The target is the bacterial UPF0102 protein Flav3CDRAFT_0139.

Target sequence: MAFHNDLGAKGERIAQEYLISKGYEIRAVNYRHRKAEIDIIALHENFLIVVEVKTRTAPTIVPLIQLVPPSKINHLIRAANYYMNRHKVHKEARFDIVYITMKAHSYDLEHLKDAFYHF

Starting minibinder sequence: MTFTPDQKRRLRAVLRRFPNVRAILLYNLERLARENGGDAEAVLRRVEAAAYRFGQDDEDGNPLSDEEVERKVDAA

Structure prediction before any mutation:
Amino acid sequence: MAFHNDLGAKGERIAQEYLISKGYEIRAVNYRHRKAEIDIIALHENFLIVVEVKTRTAPTIVPLIQLVPPSKINHLIRAANYYMNRHKVHKEARFDIVYITMKAHSYDLEHLKDAFYHF
Amino acid sequence: MTFTPDQKRRLRAVLRRFPNVRAILLYNLERLARENGGDAEAVLRRVEAAAYRFGQDDEDGNPLSDEEVERKVDAA
């Protein structure tokens, strides 16, 4: 139990540090609205960036639809719109994945920009 | 891309019905235009589909007002 919580939290911290290093402004982490949760909300280059962080201990090739299924996309869009209204951030929304593969003493990180959008 | 008066009427109607997605749909119209080759009817159909899929009849979070919707739609 504690290990699993540590893994997710560590992945989210790594993702935040990565995004900051790339000039993103972190606006919220673990943003909840009703039953939706957005891992990271950031601003970058006039976009509102909704980031889904995926962390695991072994590399696998997973289709995008399995990483962010349609039902999760619905939740993320509703939560993003609520954030935009509540905080008056009226920008084009972009939906990214930060995929982290944890290793014994390191990690691999892949930032998939504009990886899952749709209306 | 330019919406016809009838298309603007349809856009207003669906956005008024679903206050909770007004901002995200309106501020992504240019993206939808790019993805649909500037075809206004295709964009409108996608907006309508998205609104019914993600939209809720609630005003939680202080959504764009009807006046703001009118202004954005008129400019589209």
């Amino acid at each position: 139990m504690a290990f699993h919580n540590d893994l997710g939290a560590k992945g989210e911290r790594i993702a935040q540090e990565y995004l900051i290093s790339k000039g993103y402004e972190i606006r919220a982490v673990n943003y909840r609205h009703r039953k939706a949760e957005i891992d990271i909300i950031a601003l970058h280059e006039n976009f509102l960036i909704v980031v889904e962080v995926k962390t695991r201990t072994a590399p696998t090739i997973v289709p995008l639809i399995q990483l962010v299924p349609p039902s999760k996309i619905n939740h993320l869009i509703r939560a993003a719109n609520y954030y935009m209204n509540r905080h008056k951030v009226h920008k084009e929304a972009r939906f990214d994945i930060v995929y982290i593969t944890m290793k014994a003493h390191s990690y691999d990180l892949e930032h998939l920009k504009d990886a899952f959008y749709h209306f | 891309m330019t919406f016809t008066p009838d298309q603007k009427r349809r856009l207003r109607a669906v956005l008024r019905r679903f206050p909770n997605v007004r901002a995200i749909l309106l501020y992504n119209l240019e993206r939808l235009a790019r993805e649909n080759g500037g075809d206004a009817e295709a964009v409108l159909r996608r907006v309508e589909a998205a609104a019914y899929r993600f939209g809720q009849d609630d005003e939680d979070g202080n959504p764009l007002s009807d006046e703001e919707v009118e202004r954005k739609v008129d400019a589209a």

All structures and effects described here come from computation, and none was measured in an experiment.

We begin with Q56M, in a binder loop, and predicted affinity is essentially unchanged. The glutamine only grazes the target's R78, while the methionine rests against the target's R34. That exchange brings no clear benefit, so the starting design remains the current lead.

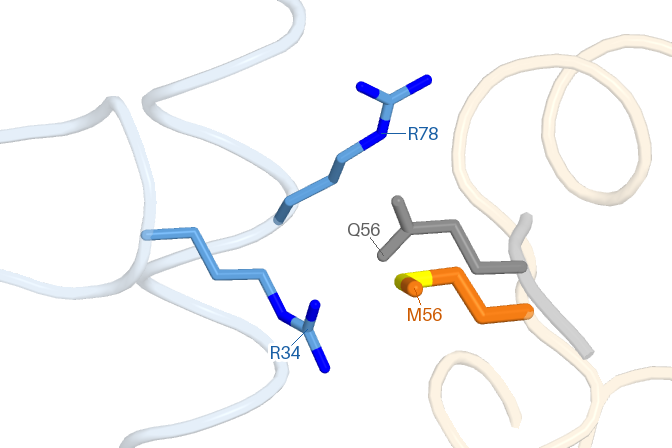
Q56M near target R34 and R78, with the old side chain in gray, the new one in orange and target residues in blue. Throughout, dashed lines are the polar contacts of just the one model drawn; the text goes by what most predictions agree on, which may be fewer bonds.

Next comes N28A, in the binder's second helix, and predicted affinity is far lower. The asparagine lies against target E92 and F119. Shortening it may remove support that this design needs, although the variant cannot be placed reliably enough to tell. We keep N28.

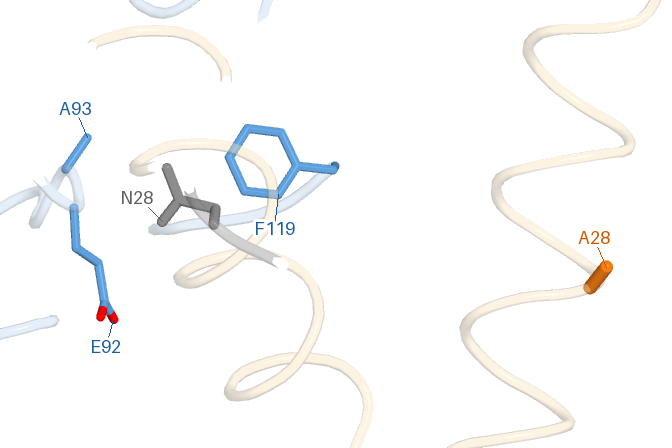
N28A laid onto the earlier design's pose, with target E92, A93 and F119.

In the same helix, L25Y lowers predicted affinity. The leucine makes a nonpolar contact with the ring of target F119. Tyrosine brings a ring with a polar hydroxyl, which may suit that spot poorly, but its binding geometry is uncertain.

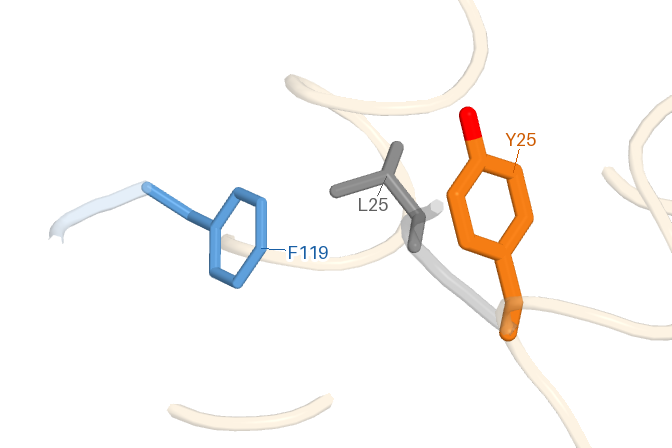
L25Y overlaid on the earlier pose, beside target F119.

With V21I, in the loop before that helix, predicted affinity stays about level. Valine and isoleucine both just brush target N81, so the extra carbon apparently finds little to do. The current lead stands.

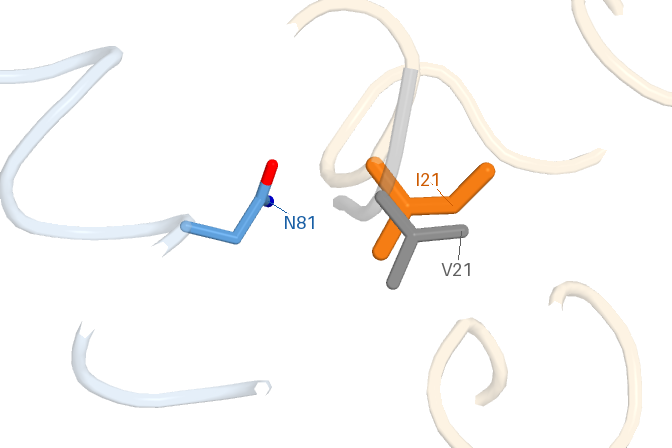
V21I beside target N81.

The next step, I24R, gives much lower predicted affinity. From the second helix, the isoleucine nestles among target I77, N81, M84, A93 and F119, and it also has a backbone hydrogen bond to N81. Arginine yields no dependable pose, plausibly because this largely nonpolar patch cannot accommodate a long, charged side chain.

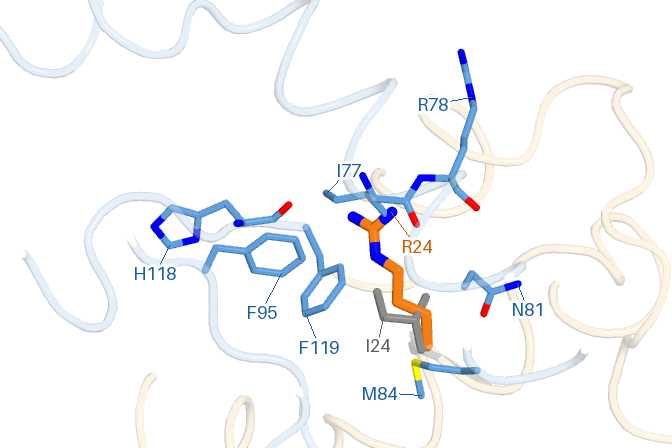
I24R on the earlier pose, among target residues including I77, N81, M84 and F119.

At the same position, I24Y also comes out lower in predicted affinity. Again the modelled complex is uncertain. Taken with arginine, it suggests that the patch prefers a compact hydrocarbon to a larger group with a polar end, and I24 stays.

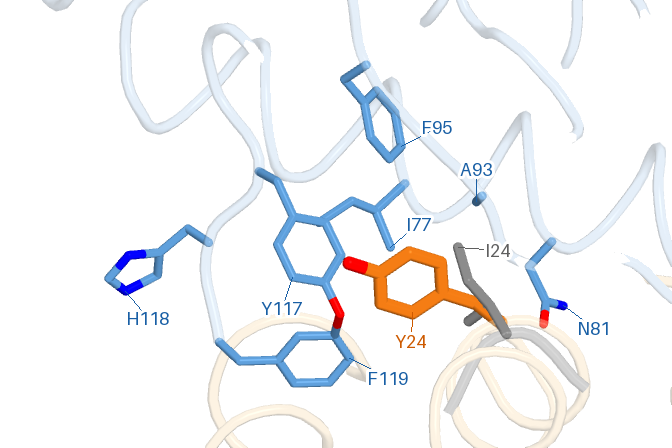
I24Y with nearby target residues, including I77, N81, A93 and F119.

Moving to the binder's third helix, R53E makes little difference to predicted affinity. The arginine touches and hydrogen bonds to target N74, with a backbone hydrogen bond to target R78, whereas glutamate hardly reaches either. A new contact between binder A23 and target M84 may compensate. We leave this edit behind.

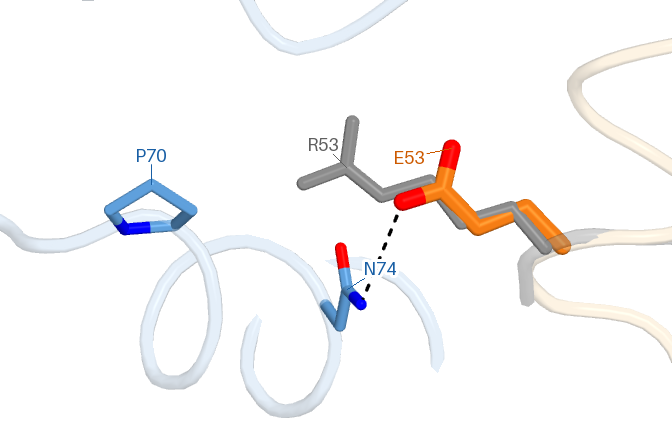
R53E near target P70 and N74.

Predicted affinity is lower with A23P, early in the second helix. The alanine sits at the fringe of target N81, M84, N85 and H90. Proline restricts the backbone and removes its amide hydrogen, which could disturb the approach to N81, though there is no trustworthy pose to confirm that.

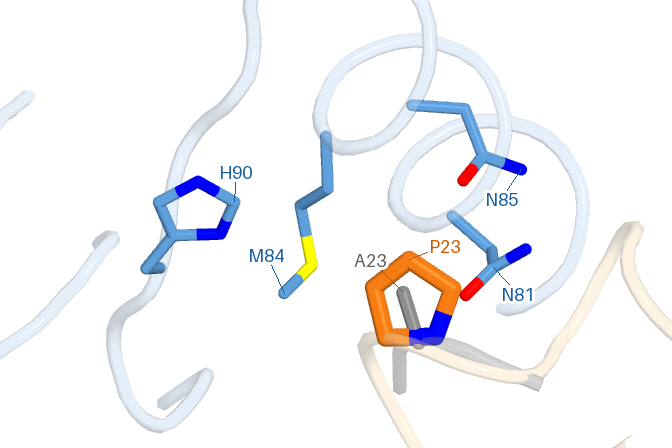
A23P facing target N81, M84, N85 and H90.

L25F leaves predicted affinity roughly where it was. Like leucine, phenylalanine leans on target F119. Other contacts shift both ways: binder D57 gains a salt bridge to target R78, for example, while binder D60 loses one to target R34. The edit is not kept, but tolerance of this ring hints that tyrosine's difficulty lies in its hydroxyl.

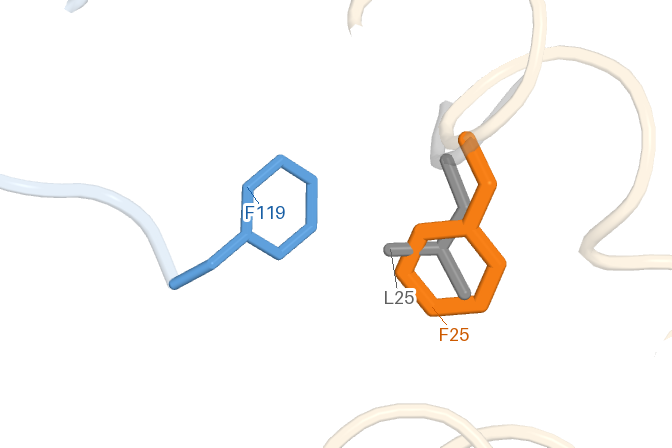
L25F against target F119.

Now we take A23N, and predicted affinity is higher. Where alanine scarcely meets the target, asparagine contacts and hydrogen bonds to its N85, and adds a backbone hydrogen bond to its N81. Binder P19 and R22 also gain backbone hydrogen bonds to N81. This polar network seems to outweigh losses that include the salt bridges from binder D58 and D60 to target R34. The variant becomes the current lead.

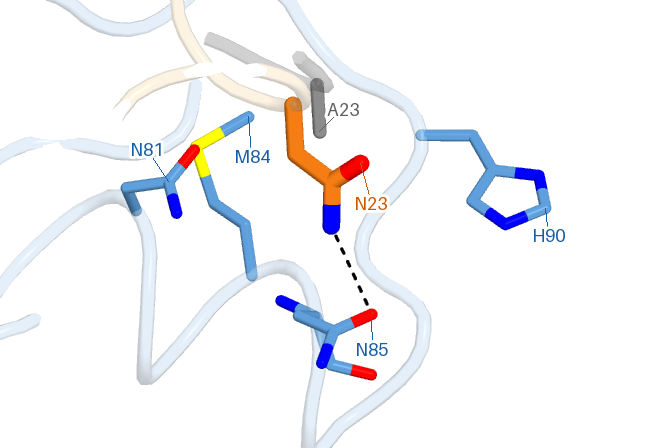
A23N with target N81, M84, N85 and H90.

On this background, the loop edit N20G has no appreciable effect on predicted affinity. Glycine preserves the backbone hydrogen bond to target N81, which suggests that the main chain does the work here. The current lead retains N20.

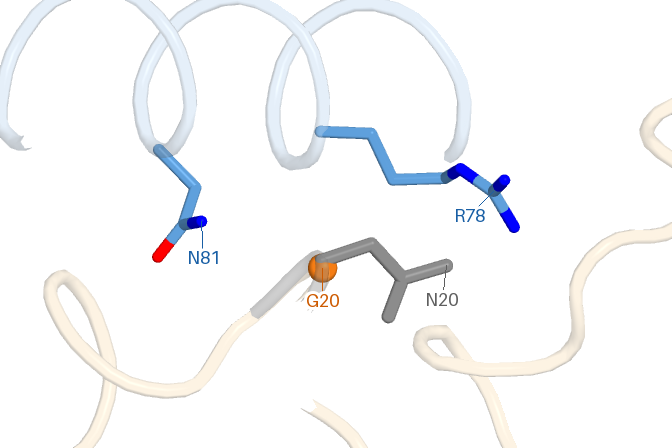
N20G near target R78 and N81.

We return to N28A, now alongside N23, and predicted affinity is far higher. In the current lead, N28 hydrogen bonds to the backbone of target A93 and touches target F119. Alanine gives up that bond and fits against target E92 and F119. Meanwhile, binder N23 trades its hydrogen bond to target N85 for contact with M84, and binder Y27 reaches target K91.

So the same edit has opposite effects in two designs that differ only at position 23. Perhaps a small side chain lets the helix settle well only once its start is anchored at target N81. We carry both edits forward.

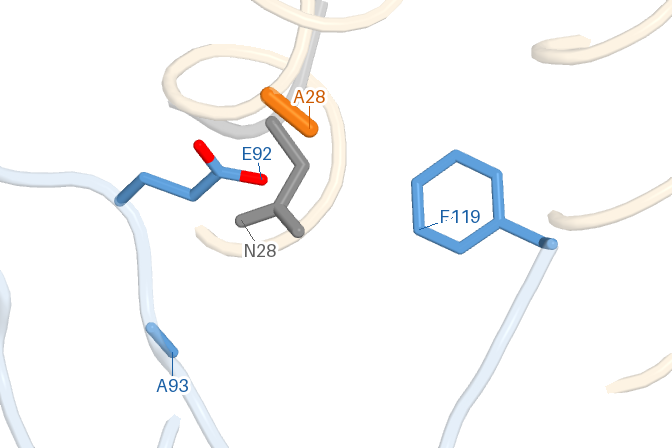
N28A beside target E92, A93 and F119.

F54N, in the third helix, sends predicted affinity sharply lower. The phenylalanine lies against target I77 and Y117 and has a backbone hydrogen bond to target R78. A small polar amide probably cannot replace that broad nonpolar surface, and the variant has no well-defined placement on the target.

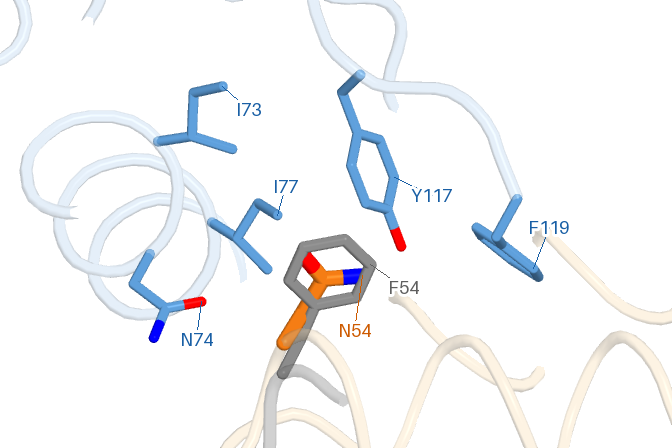
F54N on the earlier pose, with target I73, N74, I77, Y117 and F119.

One residue along, G55A makes predicted affinity much higher. Both glycine and alanine only skim target R78, so direct contact does not explain it. Alanine favors helices more than glycine does and may steady the end of the third helix. Nearby, binder R53 gains a backbone hydrogen bond to target N74 and binder P63 meets target S71, although some other contacts go. This edit joins the current lead.

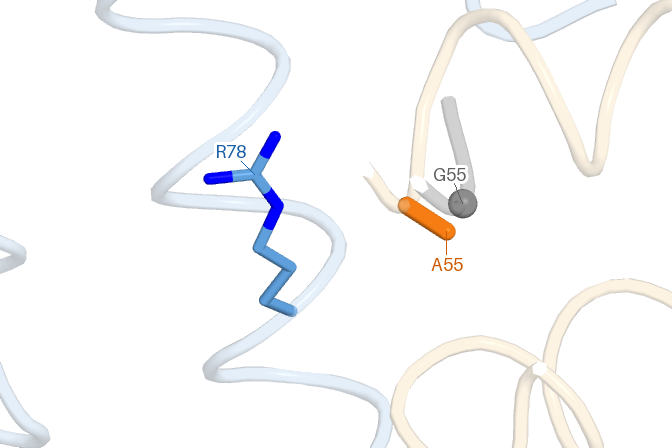
G55A next to target R78.

Enlarging that residue with A55L leaves predicted affinity far lower. Leucine does reach target I77 and N81, but the binder shifts. Its F54 loses contact with target F119, and its R53 and Q56 lose backbone hydrogen bonds to target N74 and R78. There appears to be room for a methyl group but not for leucine, so we keep alanine.

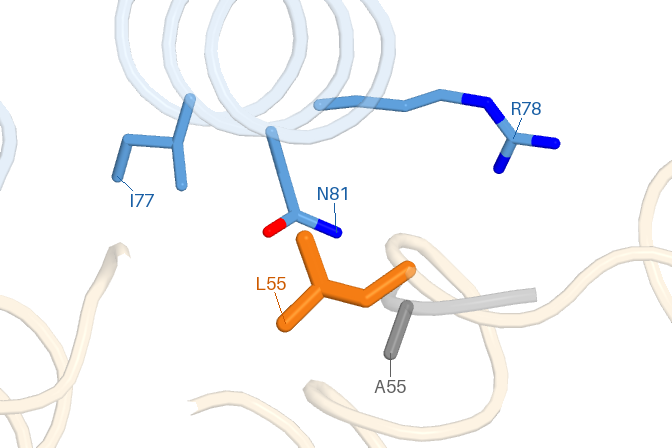
A55L with the old binder laid onto the new pose, near target I77, R78 and N81.

For F54R, predicted affinity is much lower. In the current lead, the ring sits against target I77, H118 and F119. The arginine variant cannot be positioned with confidence, but as with asparagine, the likely cost is the loss of a hydrophobic anchor.

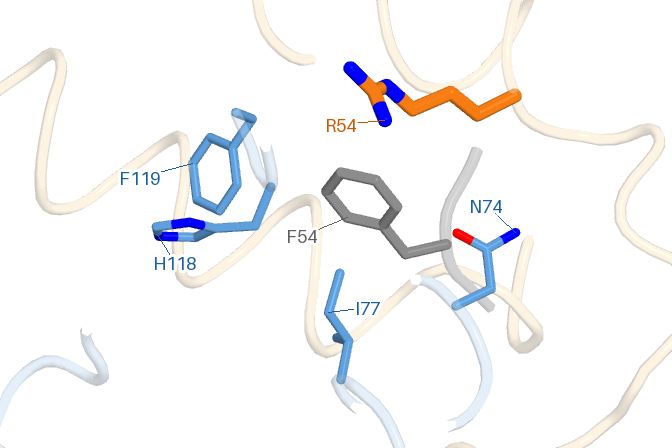
F54R overlaid on the earlier pose, with target N74, I77, H118 and F119.

Back in the second helix, Y27L lowers predicted affinity. Tyrosine lies along target H90 and K91 and hydrogen bonds to H90. Leucine keeps both neighbors and adds target M84, but it cannot form that bond, and the extra nonpolar contact apparently falls short of replacing it. Y27 stays.

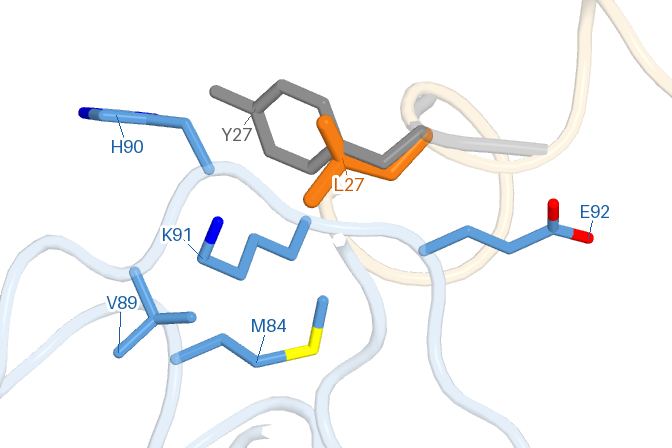
Y27L among target M84, V89, H90, K91 and E92.

The step to L25M gives far lower predicted affinity. Both side chains touch target F119, so the contacts offer no explanation. Methionine's greater flexibility is one possible cause. The current lead is unchanged.

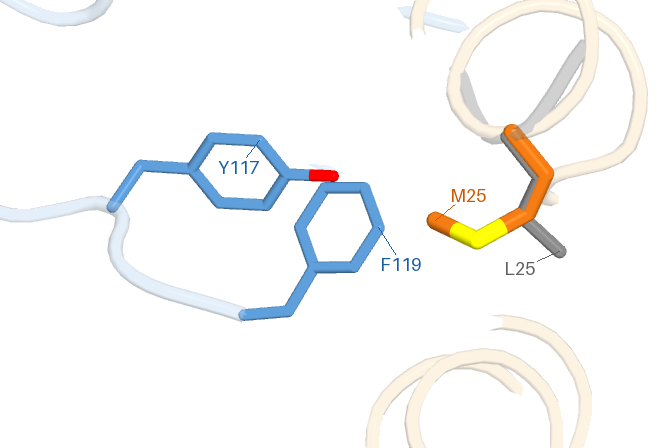
L25M beside target Y117 and F119.

The best design of the series therefore carries A23N, N28A and G55A. Its predicted affinity is far higher than that of the starting design, and its interface is modelled with confidence.

Final sequence: MTFTPDQKRRLRAVLRRFPNVRNILLYALERLARENGGDAEAVLRRVEAAAYRFAQDDEDGNPLSDEEVERKVDAA

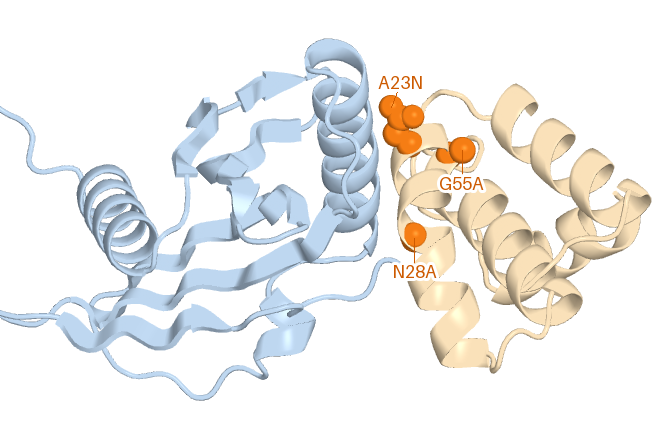
The whole final complex, with the target in pale blue, the binder in pale orange and side chains that differ from the start as orange spheres.

What does this target want from a binder? The predictions favor a hydrophobic center, with binder I24 against target I77 and M84, binder F54 against target I77, H118 and F119, and binder L25, L32 and A50 around F119. Phenylalanine is also tolerated at position 25, at least in the starting design.

Around that center, they favor hydrogen bonds. Target N81 forms backbone bonds with binder residues 19, 20, 22, 23 and 24, with asparagine preferred at 23. A tyrosine at binder position 27 bonds to target H90, while target R78 is held by backbone bonds and a salt bridge from binder D57. Small side chains matter too: alanine is favored at binder position 55, and at 28 when N23 is present.

The predictions argue against charged or polar replacements at binder positions 24 and 54, tyrosine or methionine at 25, proline at 23, and leucine at 27 or 55. They also argue against trimming position 28 on its own, since the value of that edit depends on the design that receives it.